# Shaping a nanobody interface against ribosomal protein uL29

The target is the large ribosomal subunit protein uL29 from the Microgenomates group: MKSKDLEQLREKNIADLAGLVASKRIEVSRLRAELSIGRVKDLKIVKKARKDLAQIQSVLREEQLASEVK

The starting binder is a nanobody of 116 residues: QVQLQESGGGLVQAGGSLRLSCVASGRISSSDAMVWFRQAPGKERKFVAAIIRGYTDYAESVKGRFTISRDNAKNTVHLQMNSLKPEDTAVYYCHSVESYSYNTYWGKGTQVTVSS

Predicted starting complex, target first:
Amino acid sequence: MKSKDLEQLREKNIADLAGLVASKRIEVSRLRAELSIGRVKDLKIVKKARKDLAQIQSVLREEQLASEVK
Amino acid sequence: QVQLQESGGGLVQAGGSLRLSCVASGRISSSDAMVWFRQAPGKERKFVAAIIRGYTDYAESVKGRFTISRDNAKNTVHLQMNSLKPEDTAVYYCHSVESYSYNTYWGKGTQVTVSS
């Protein structure tokens, strides 16, 4: 994920980030299923989708921790 | 750009069924994920179900009771909710994420109330 995209993520609220996590999670599941049946040939798009998911989850975790500070 | 409108909420007895609909205005690709979230009073929005093309995912608490489906011709996503429980009481939100960007859209929500 590019640094411009990461900056965009850090400006999103927790609800938006939760939505992105849910969307990326089902995208990864779809890509894995399509890879296994030969509809997707390129392993790099699955790896990129998994990396993007992990980065979104990390940003969500950071914002959740920040919202707990009083 | 994309506007989402939910409908189909209401008051229902435990064990009953409701069917929610979400109509999208504007452009939605079949590769865009469509998601249902719900928010109980005083709690965070929680994932319920998602669909991308023909692939579906469900929260464990609704698996086997709820079914998400999509009608691309009508630009509509449905959530069939069966065997409803008081714990399903929440505002249900339709949510869309563009597949090539991180632009996100939320509906205004529809109230579902399940009485015991």
């Amino acid at each position: 994920m590019k640094s411009k995209d990461l900056e965009q993520l850090r400006e999103k609220n927790i609800a938006d980030l939760a939505g992105l996590v849910a969307s990326k999670r089902i995208e990864v599941s779809r890509l894995r299923a399509e890879l296994s049946i030969g509809r997707v040939k390129d392993l790099k798009i699955v790896k990129k989708a998994r990396k993007d998911l992990a980065q979104i989850q990390s940003v969500l975790r950071e914002e959740q921790l920040a919202s707990e500070v009083k | 750009q994309v506007q989402l409108q939910e409908s189909g909420g209401g008051l229902v007895q435990a064990g009953g069924s409701l069917r929610l609909s979400c109509v999208a205005s504007g452009r939605i690709s079949s590769s865009d994920a469509m998601v249902w979230f719900r928010q109980a009073p005083g709690k965070e929005r929680k994932f319920v179900a998602a669909i991308i093309r023909g692939y579906t995912d469900y929260a464990e608490s609704v698996k086997g009771r709820f079914t998400i489906s999509r009608d691309n011709a009508k630009n509509t996503v449905h959530l069939q909710m069966n065997s409803l429980k008081p714990e399903d009481t929440a505002v249900y939100y339709c949510h869309s994420v563009e597949s090539y960007s991180y632009n996100t859209y939320w509906g205004k929500g529809t109230q579902v109330t399940v009485s015991s």

The site is mostly helical. The binder's framework covers target Ala15 to Ala22, CDR2 follows the helix from Arg25 to Glu34, and CDR3 reaches from Ser23 back to the target's N-terminus. Residues are numbered sequentially along each chain, without an antibody numbering scheme.

All structures and binding outcomes here are computer predictions, and none has been measured. Each variant is built on and compared with the current lead, initially the starting binder.

## CDR2 along the helix

Replacing binder Ala50 with Phe places predicted binding far below the current lead. Alanine's methyl group rests against target Ile26, whereas the Phe variant has no reliable bound arrangement. The gap is probably too shallow for a ring.

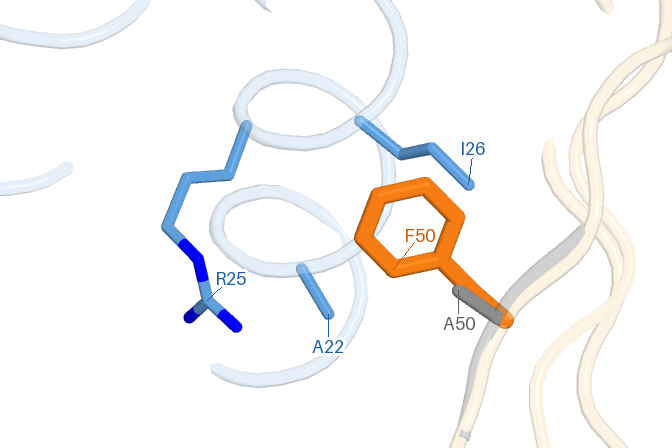
Ala50 to Phe, overlaid on the earlier pose near target Ala22, Arg25 and Ile26, with the old side chain gray, the new one orange and target residues blue. The close-ups each come from a single predicted structure, whose polar contacts are dashed; only those that persist from model to model count as bonds in the text.

When Asp57 to Arg, Val97 to Ile and Ser101 to Thr are introduced together, predicted binding declines. Binder Asp57 forms a salt bridge with target Arg25; Arg57 instead sets two positive charges side by side. Ile97 exchanges target Ser23 for Gly19, Thr101 gains a backbone hydrogen bond with target Gln8, and binder Ala50 loses Ile26. Repulsion is a plausible cause, but no substitution is isolated.

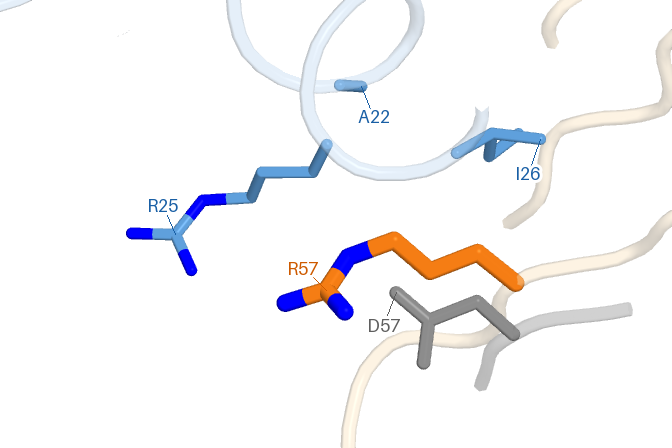
Asp57 to Arg, beside target Ala22, Arg25 and Ile26.

## CDR3 and the target's N-terminus

If binder Tyr102 is changed to Glu, binding is expected to fall sharply. The tyrosine lies against target Met1, Asp5, Leu9, Lys12 and Leu20 and makes a backbone hydrogen bond with Lys12. With glutamate, no convincing complex emerges, suggesting that a carboxylate cannot replace a ring on this partly hydrophobic patch.

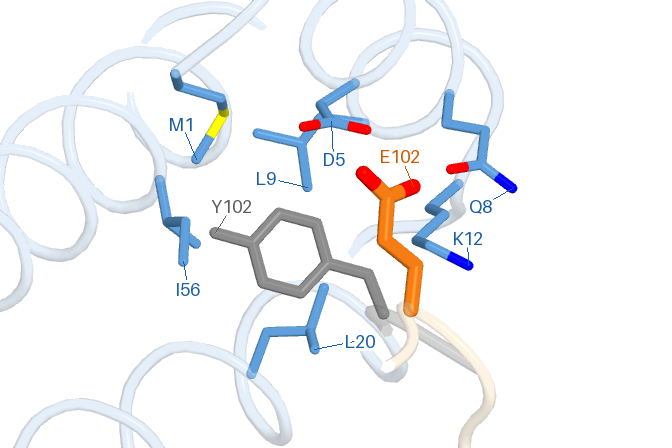
Tyr102 to Glu, overlaid on the earlier pose near target Met1, Asp5, Leu9, Lys12 and Leu20.

With Tyr102 to Arg, the binder is predicted to hold the target far more loosely. Arginine could in principle pair with target Asp5, yet the ring's contacts give way to no dependable pose. Since both charges fare badly, the patch seems to need nonpolar surface.

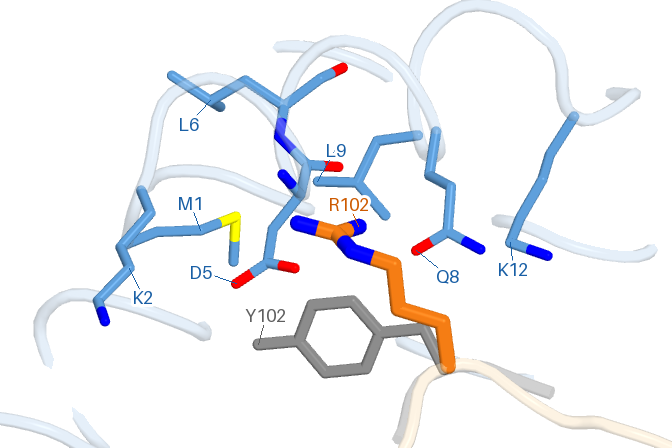
Tyr102 to Arg, overlaid on the earlier pose near target Met1, Asp5, Leu9 and Lys12.

Make Ile52 to Arg, Val97 to Leu and Tyr102 to Glu together, and computed binding drops steeply. In the current lead, Ile52 touches target Ile26 and Arg30, and Val97 touches Leu20 and Ser23. The variant cannot be placed with confidence. Glu102 does this on its own, so little is learned about the other two substitutions.

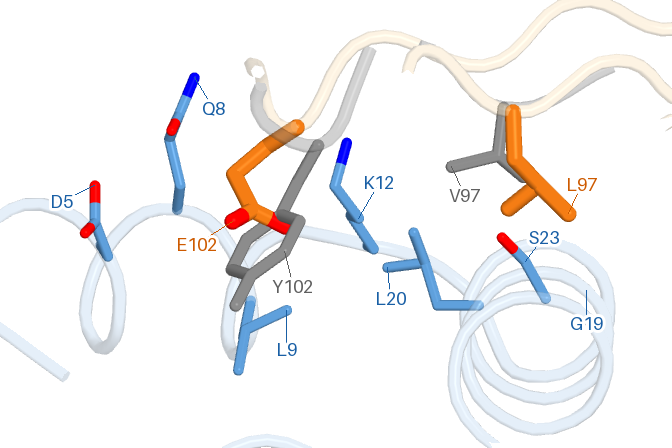
Tyr102 to Glu and Val97 to Leu, overlaid on the earlier pose near target Leu9, Lys12, Leu20 and Ser23.

For binder Asn103 to Asp, the prediction is essentially flat. Neither side chain keeps a lasting contact with the target, which may explain why a charge is tolerated right beside position 102. Elsewhere, binder Arg53 moves near the similarly charged target Arg39. Asn103 is retained.

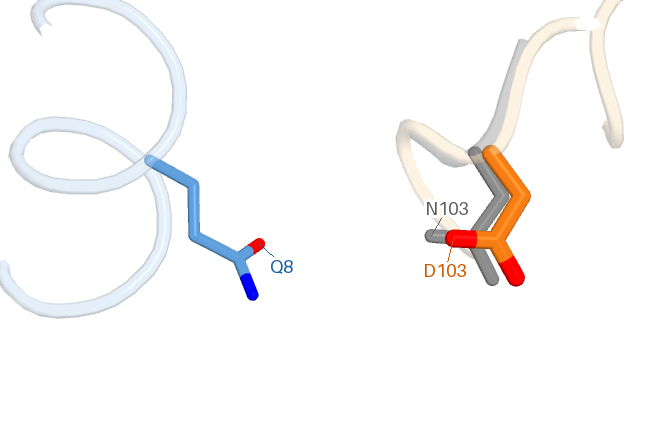
Asn103 to Asp, with target Gln8.

## The CDR2 and CDR3 contacts

Binder Ile51 to Asp ranks below the current lead in predicted binding. Both residues only graze target Ile26, but other contacts shift: binder Phe37 loses Ala22, Ile52 trades Arg30 for Ser23, and Tyr55 loses Ala33. The effect is probably indirect, with aspartate giving CDR2 poorer support than a hydrophobic residue.

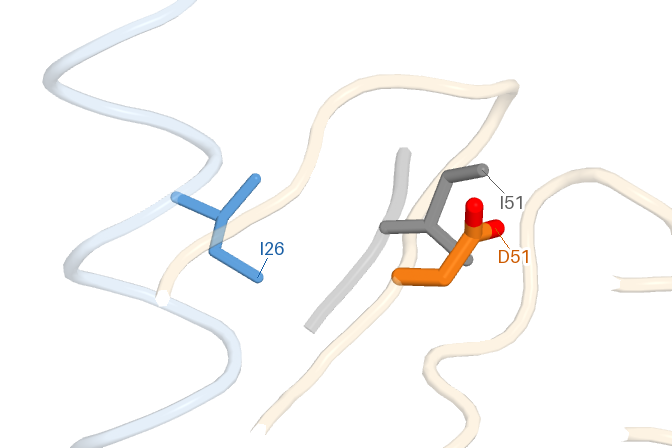
Ile51 to Asp, with target Ile26.

When Ile52 to Phe, Arg53 to Tyr and Tyr102 to Asp enter together, modelled binding weakens. The binder adopts a different pose, with Phe52 against target Ala22, Arg25 and Ile26. Tyr53 has no stable partner in place of Arg53's salt bridge to Glu34, and Asp102 leaves the N-terminal patch to pair with target Arg50. The new ion pair evidently does not make up for the combined changes.

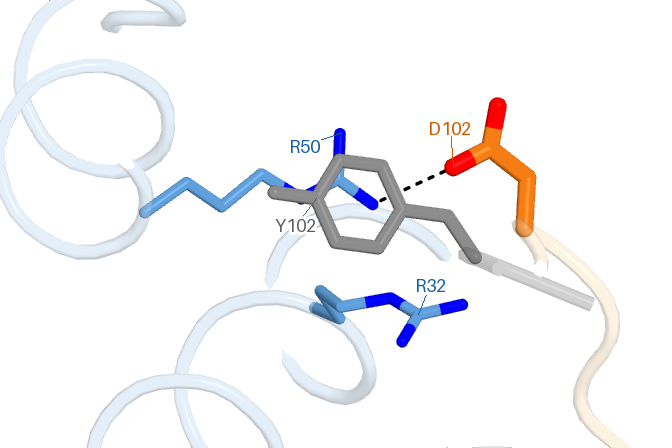
Tyr102 to Asp near target Arg32 and Arg50, with the old binder overlaid on the new pose.

If Tyr102 becomes Phe, binding is expected to rise. The ring keeps target Met1, Asp5, Leu9 and Lys12, along with the backbone hydrogen bond, although the Leu20 contact lapses. Binder Ile52 and Arg53 add packing against target Glu27 and Arg30, respectively. Removing the hydroxyl may spare the cost of burying a polar group. This variant becomes the current lead.

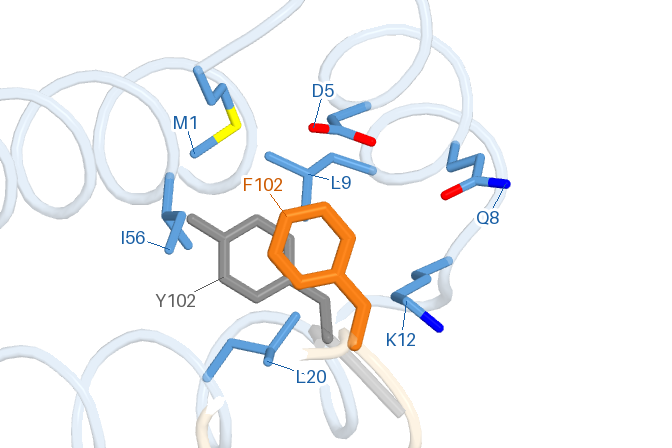
Tyr102 to Phe, among target Met1, Asp5, Leu9, Lys12 and Leu20.

With Ala50 to Trp, predicted binding is much looser. Alanine's close fit against target Ile26 is lost, and no credible pose replaces it. As with phenylalanine, crowding is the likely explanation.

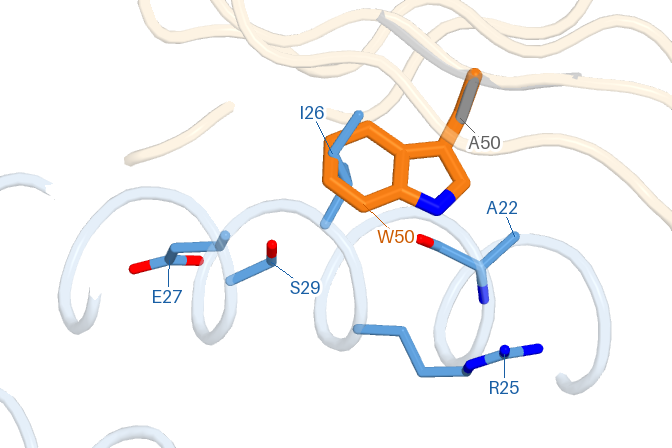
Ala50 to Trp, overlaid on the earlier pose near target Ala22, Arg25, Ile26 and Ser29.

Change binder Asp57 to Gln, and computed binding goes up. Glutamine keeps the contact with target Ile26 but gives up the salt bridge to Arg25. Exposed salt bridges often contribute little, and a neutral amide may sit more comfortably beside isoleucine, although no new contact accounts for the gain. Gln57 joins Phe102 in the current lead.

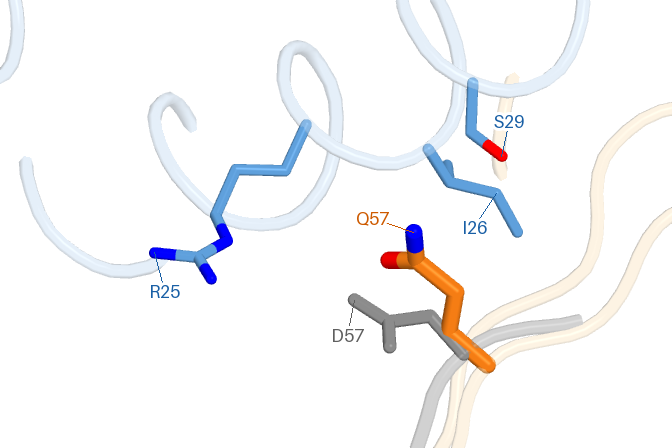
Asp57 to Gln, beside target Arg25, Ile26 and Ser29.

For binder Val97 to Ile, the prediction is a large loss of binding. Valine rests on target Leu20 in the current lead, and one extra carbon leaves the complex without a trustworthy pose. Space may be tight, but Ile97 did find a place in an earlier combination, so any limit appears to depend on its surroundings.

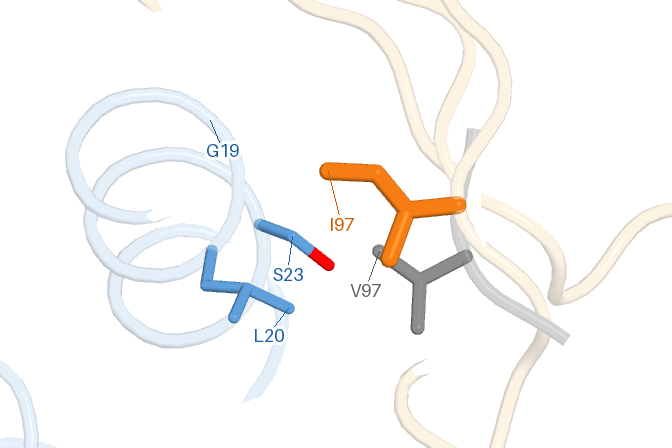
Val97 to Ile, near target Gly19, Leu20 and Ser23.

Binder Gln57 to Glu falls far below the current lead in predicted binding. Glutamate still touches target Ile26 and adds a hydrogen bond to Ser29, but it does not restore the Arg25 salt bridge. The two side chains are nearly identical in shape, so the likely cost is an unpaired charge against a hydrophobic residue.

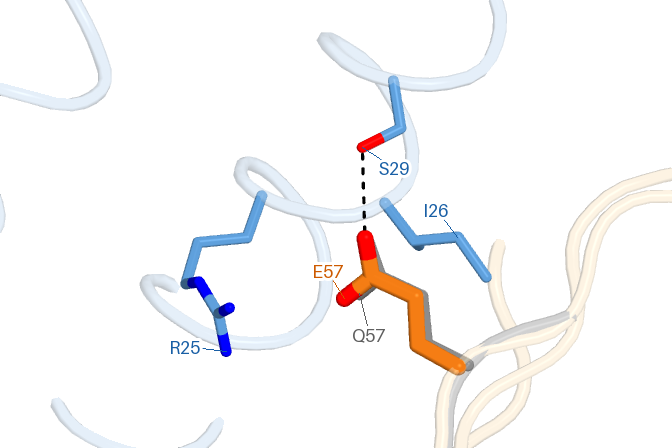
Gln57 to Glu, beside target Arg25, Ile26 and Ser29.

## The center of the interface and its flanks

When binder His95 is replaced by Gln, predicted binding declines greatly. Histidine lies against target Gly19, whose lack of a side chain exposes the helix backbone. Glutamine only brushes Ala15, Asp16 and Gly19. Despite some gains elsewhere, binder Val35 and Phe37 lose target Ala22, and Ala50 loses Ile26. A flexible polar chain seems to fill this space poorly.

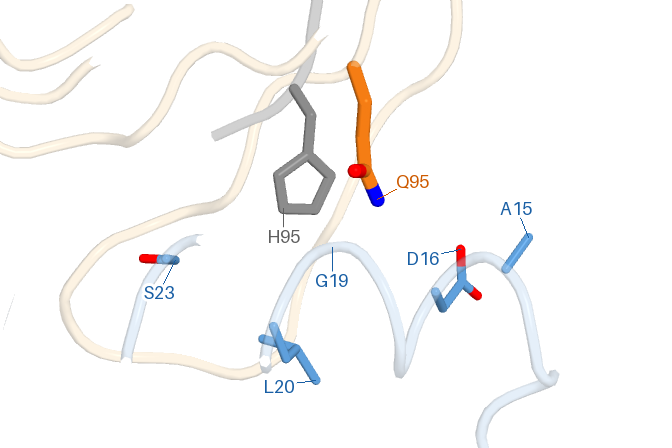
His95 to Gln, near target Ala15, Asp16, Gly19 and Leu20.

If Ala50 to Leu, Val97 to His and Asn103 to His are applied together, binding is expected to drop heavily. Ala50 and Val97 normally meet target Ile26 and Leu20, while Asn103 just reaches Gln8. The variant yields no well-defined complex. Enlarging positions 50 and 97 fits the earlier signs of crowding, but their shares cannot be separated.

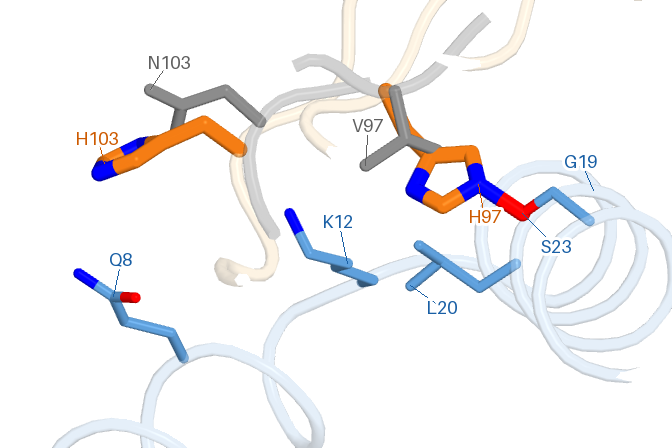
Val97 to His and Asn103 to His, overlaid on the earlier pose near target Gln8, Gly19, Leu20 and Ser23.

With Phe102 to Thr, the modelled binder grips the target much less tightly. Threonine keeps the backbone hydrogen bond with target Lys12, lies against that residue and adds a hydrogen bond to Gln8. However, it loses the ring's contacts with Met1, Asp5 and Leu9, and the distant salt bridge between binder Arg53 and target Glu34 disappears. Hydrogen bonding apparently cannot replace broad aromatic packing here.

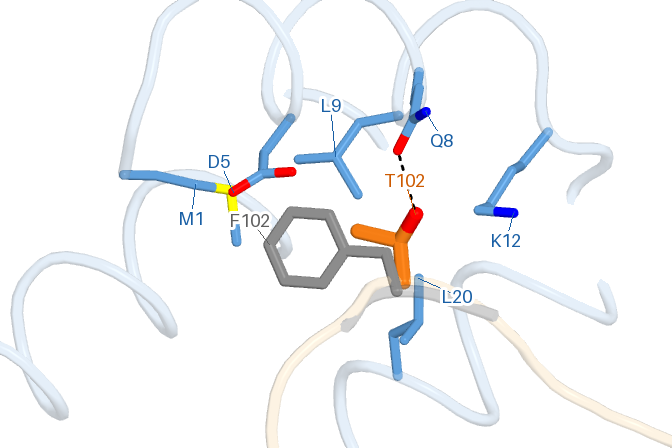
Phe102 to Thr, among target Met1, Asp5, Gln8, Leu9 and Lys12.

Combine Ile51 to Tyr, His95 to Leu and Thr104 to Leu, and computed binding improves. Tyr51 remains marginal to target Ile26, Leu95 keeps the contact with Gly19, and Leu104 covers Asp16 as well as the Leu20 that threonine touched. Binder Gln57 gains a hydrogen bond to the backbone of Ile26, while a few contacts lapse, including the salt bridge to Glu34. Better nonpolar coverage is a reasonable explanation, though the credit belongs to the set. All three pass into the current lead.

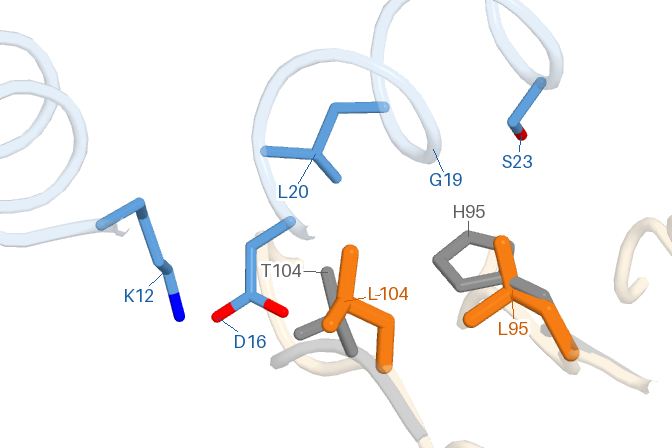
Thr104 to Leu and His95 to Leu, near target Asp16, Gly19 and Leu20.

For binder Ile52 to Leu, predicted binding is about level. Leucine preserves the contacts with target Ile26 and Arg30 and adds Glu27, while binder Tyr55 picks up Ile26. Either branched hydrophobic residue seems adequate, and Ile52 stays.

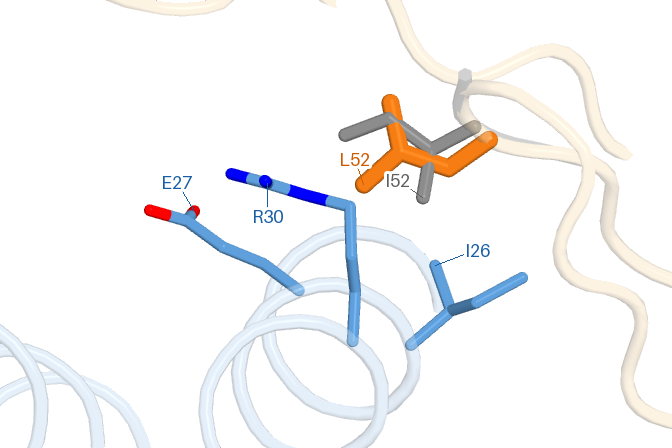
Ile52 to Leu, beside target Ile26, Glu27 and Arg30.

## The resulting interface

The best design overall carries Ile51 to Tyr, Asp57 to Gln, His95 to Leu, Tyr102 to Phe and Thr104 to Leu. Its interface is modelled with confidence, and its predicted binding is far better than that of the starting binder.

Its sequence is: QVQLQESGGGLVQAGGSLRLSCVASGRISSSDAMVWFRQAPGKERKFVAAYIRGYTQYAESVKGRFTISRDNAKNTVHLQMNSLKPEDTAVYYCLSVESYSFNLYWGKGTQVTVSS

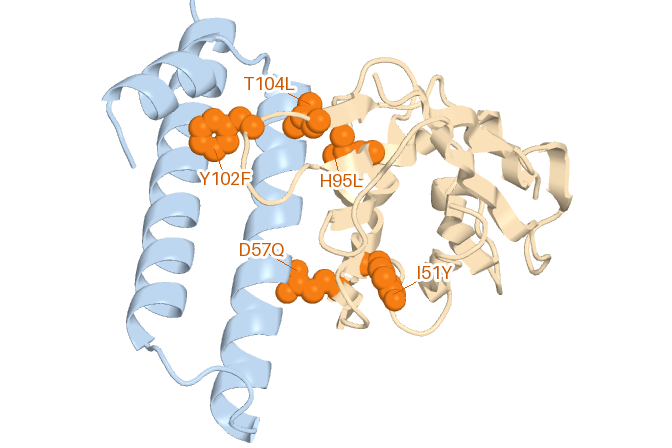
The final complex, with the target pale blue, the binder pale orange and side chains that differ from the start shown as orange spheres.

The predictions favor a close, largely nonpolar fit along the target helix, with an aromatic ring on the N-terminal patch around Met1 and Leu9. Phenylalanine is the best residue tried at binder position 102. Around target Gly19, Leu20 and Ser23, they favor keeping Val97 and accept leucines at 95 and 104, which were tested only together with Tyr51.

Against target Ile26, the preferred binder residues are a small Ala50, a branched hydrophobic residue at 52 and a neutral Gln57. Binder Phe37, Phe47 and Trp106 cover the target's small alanines, and Tyr55 covers Arg30, Ala33 and Glu34, though none of these four was varied.

The predictions disfavor bulk at 50 or 97, charged or small polar residues at 102, glutamine at 95, aspartate at 51 and charge at 57. Although this target displays many charged residues, filling its shallow nonpolar surfaces without crowding them appears to matter more than adding salt bridges or hydrogen bonds.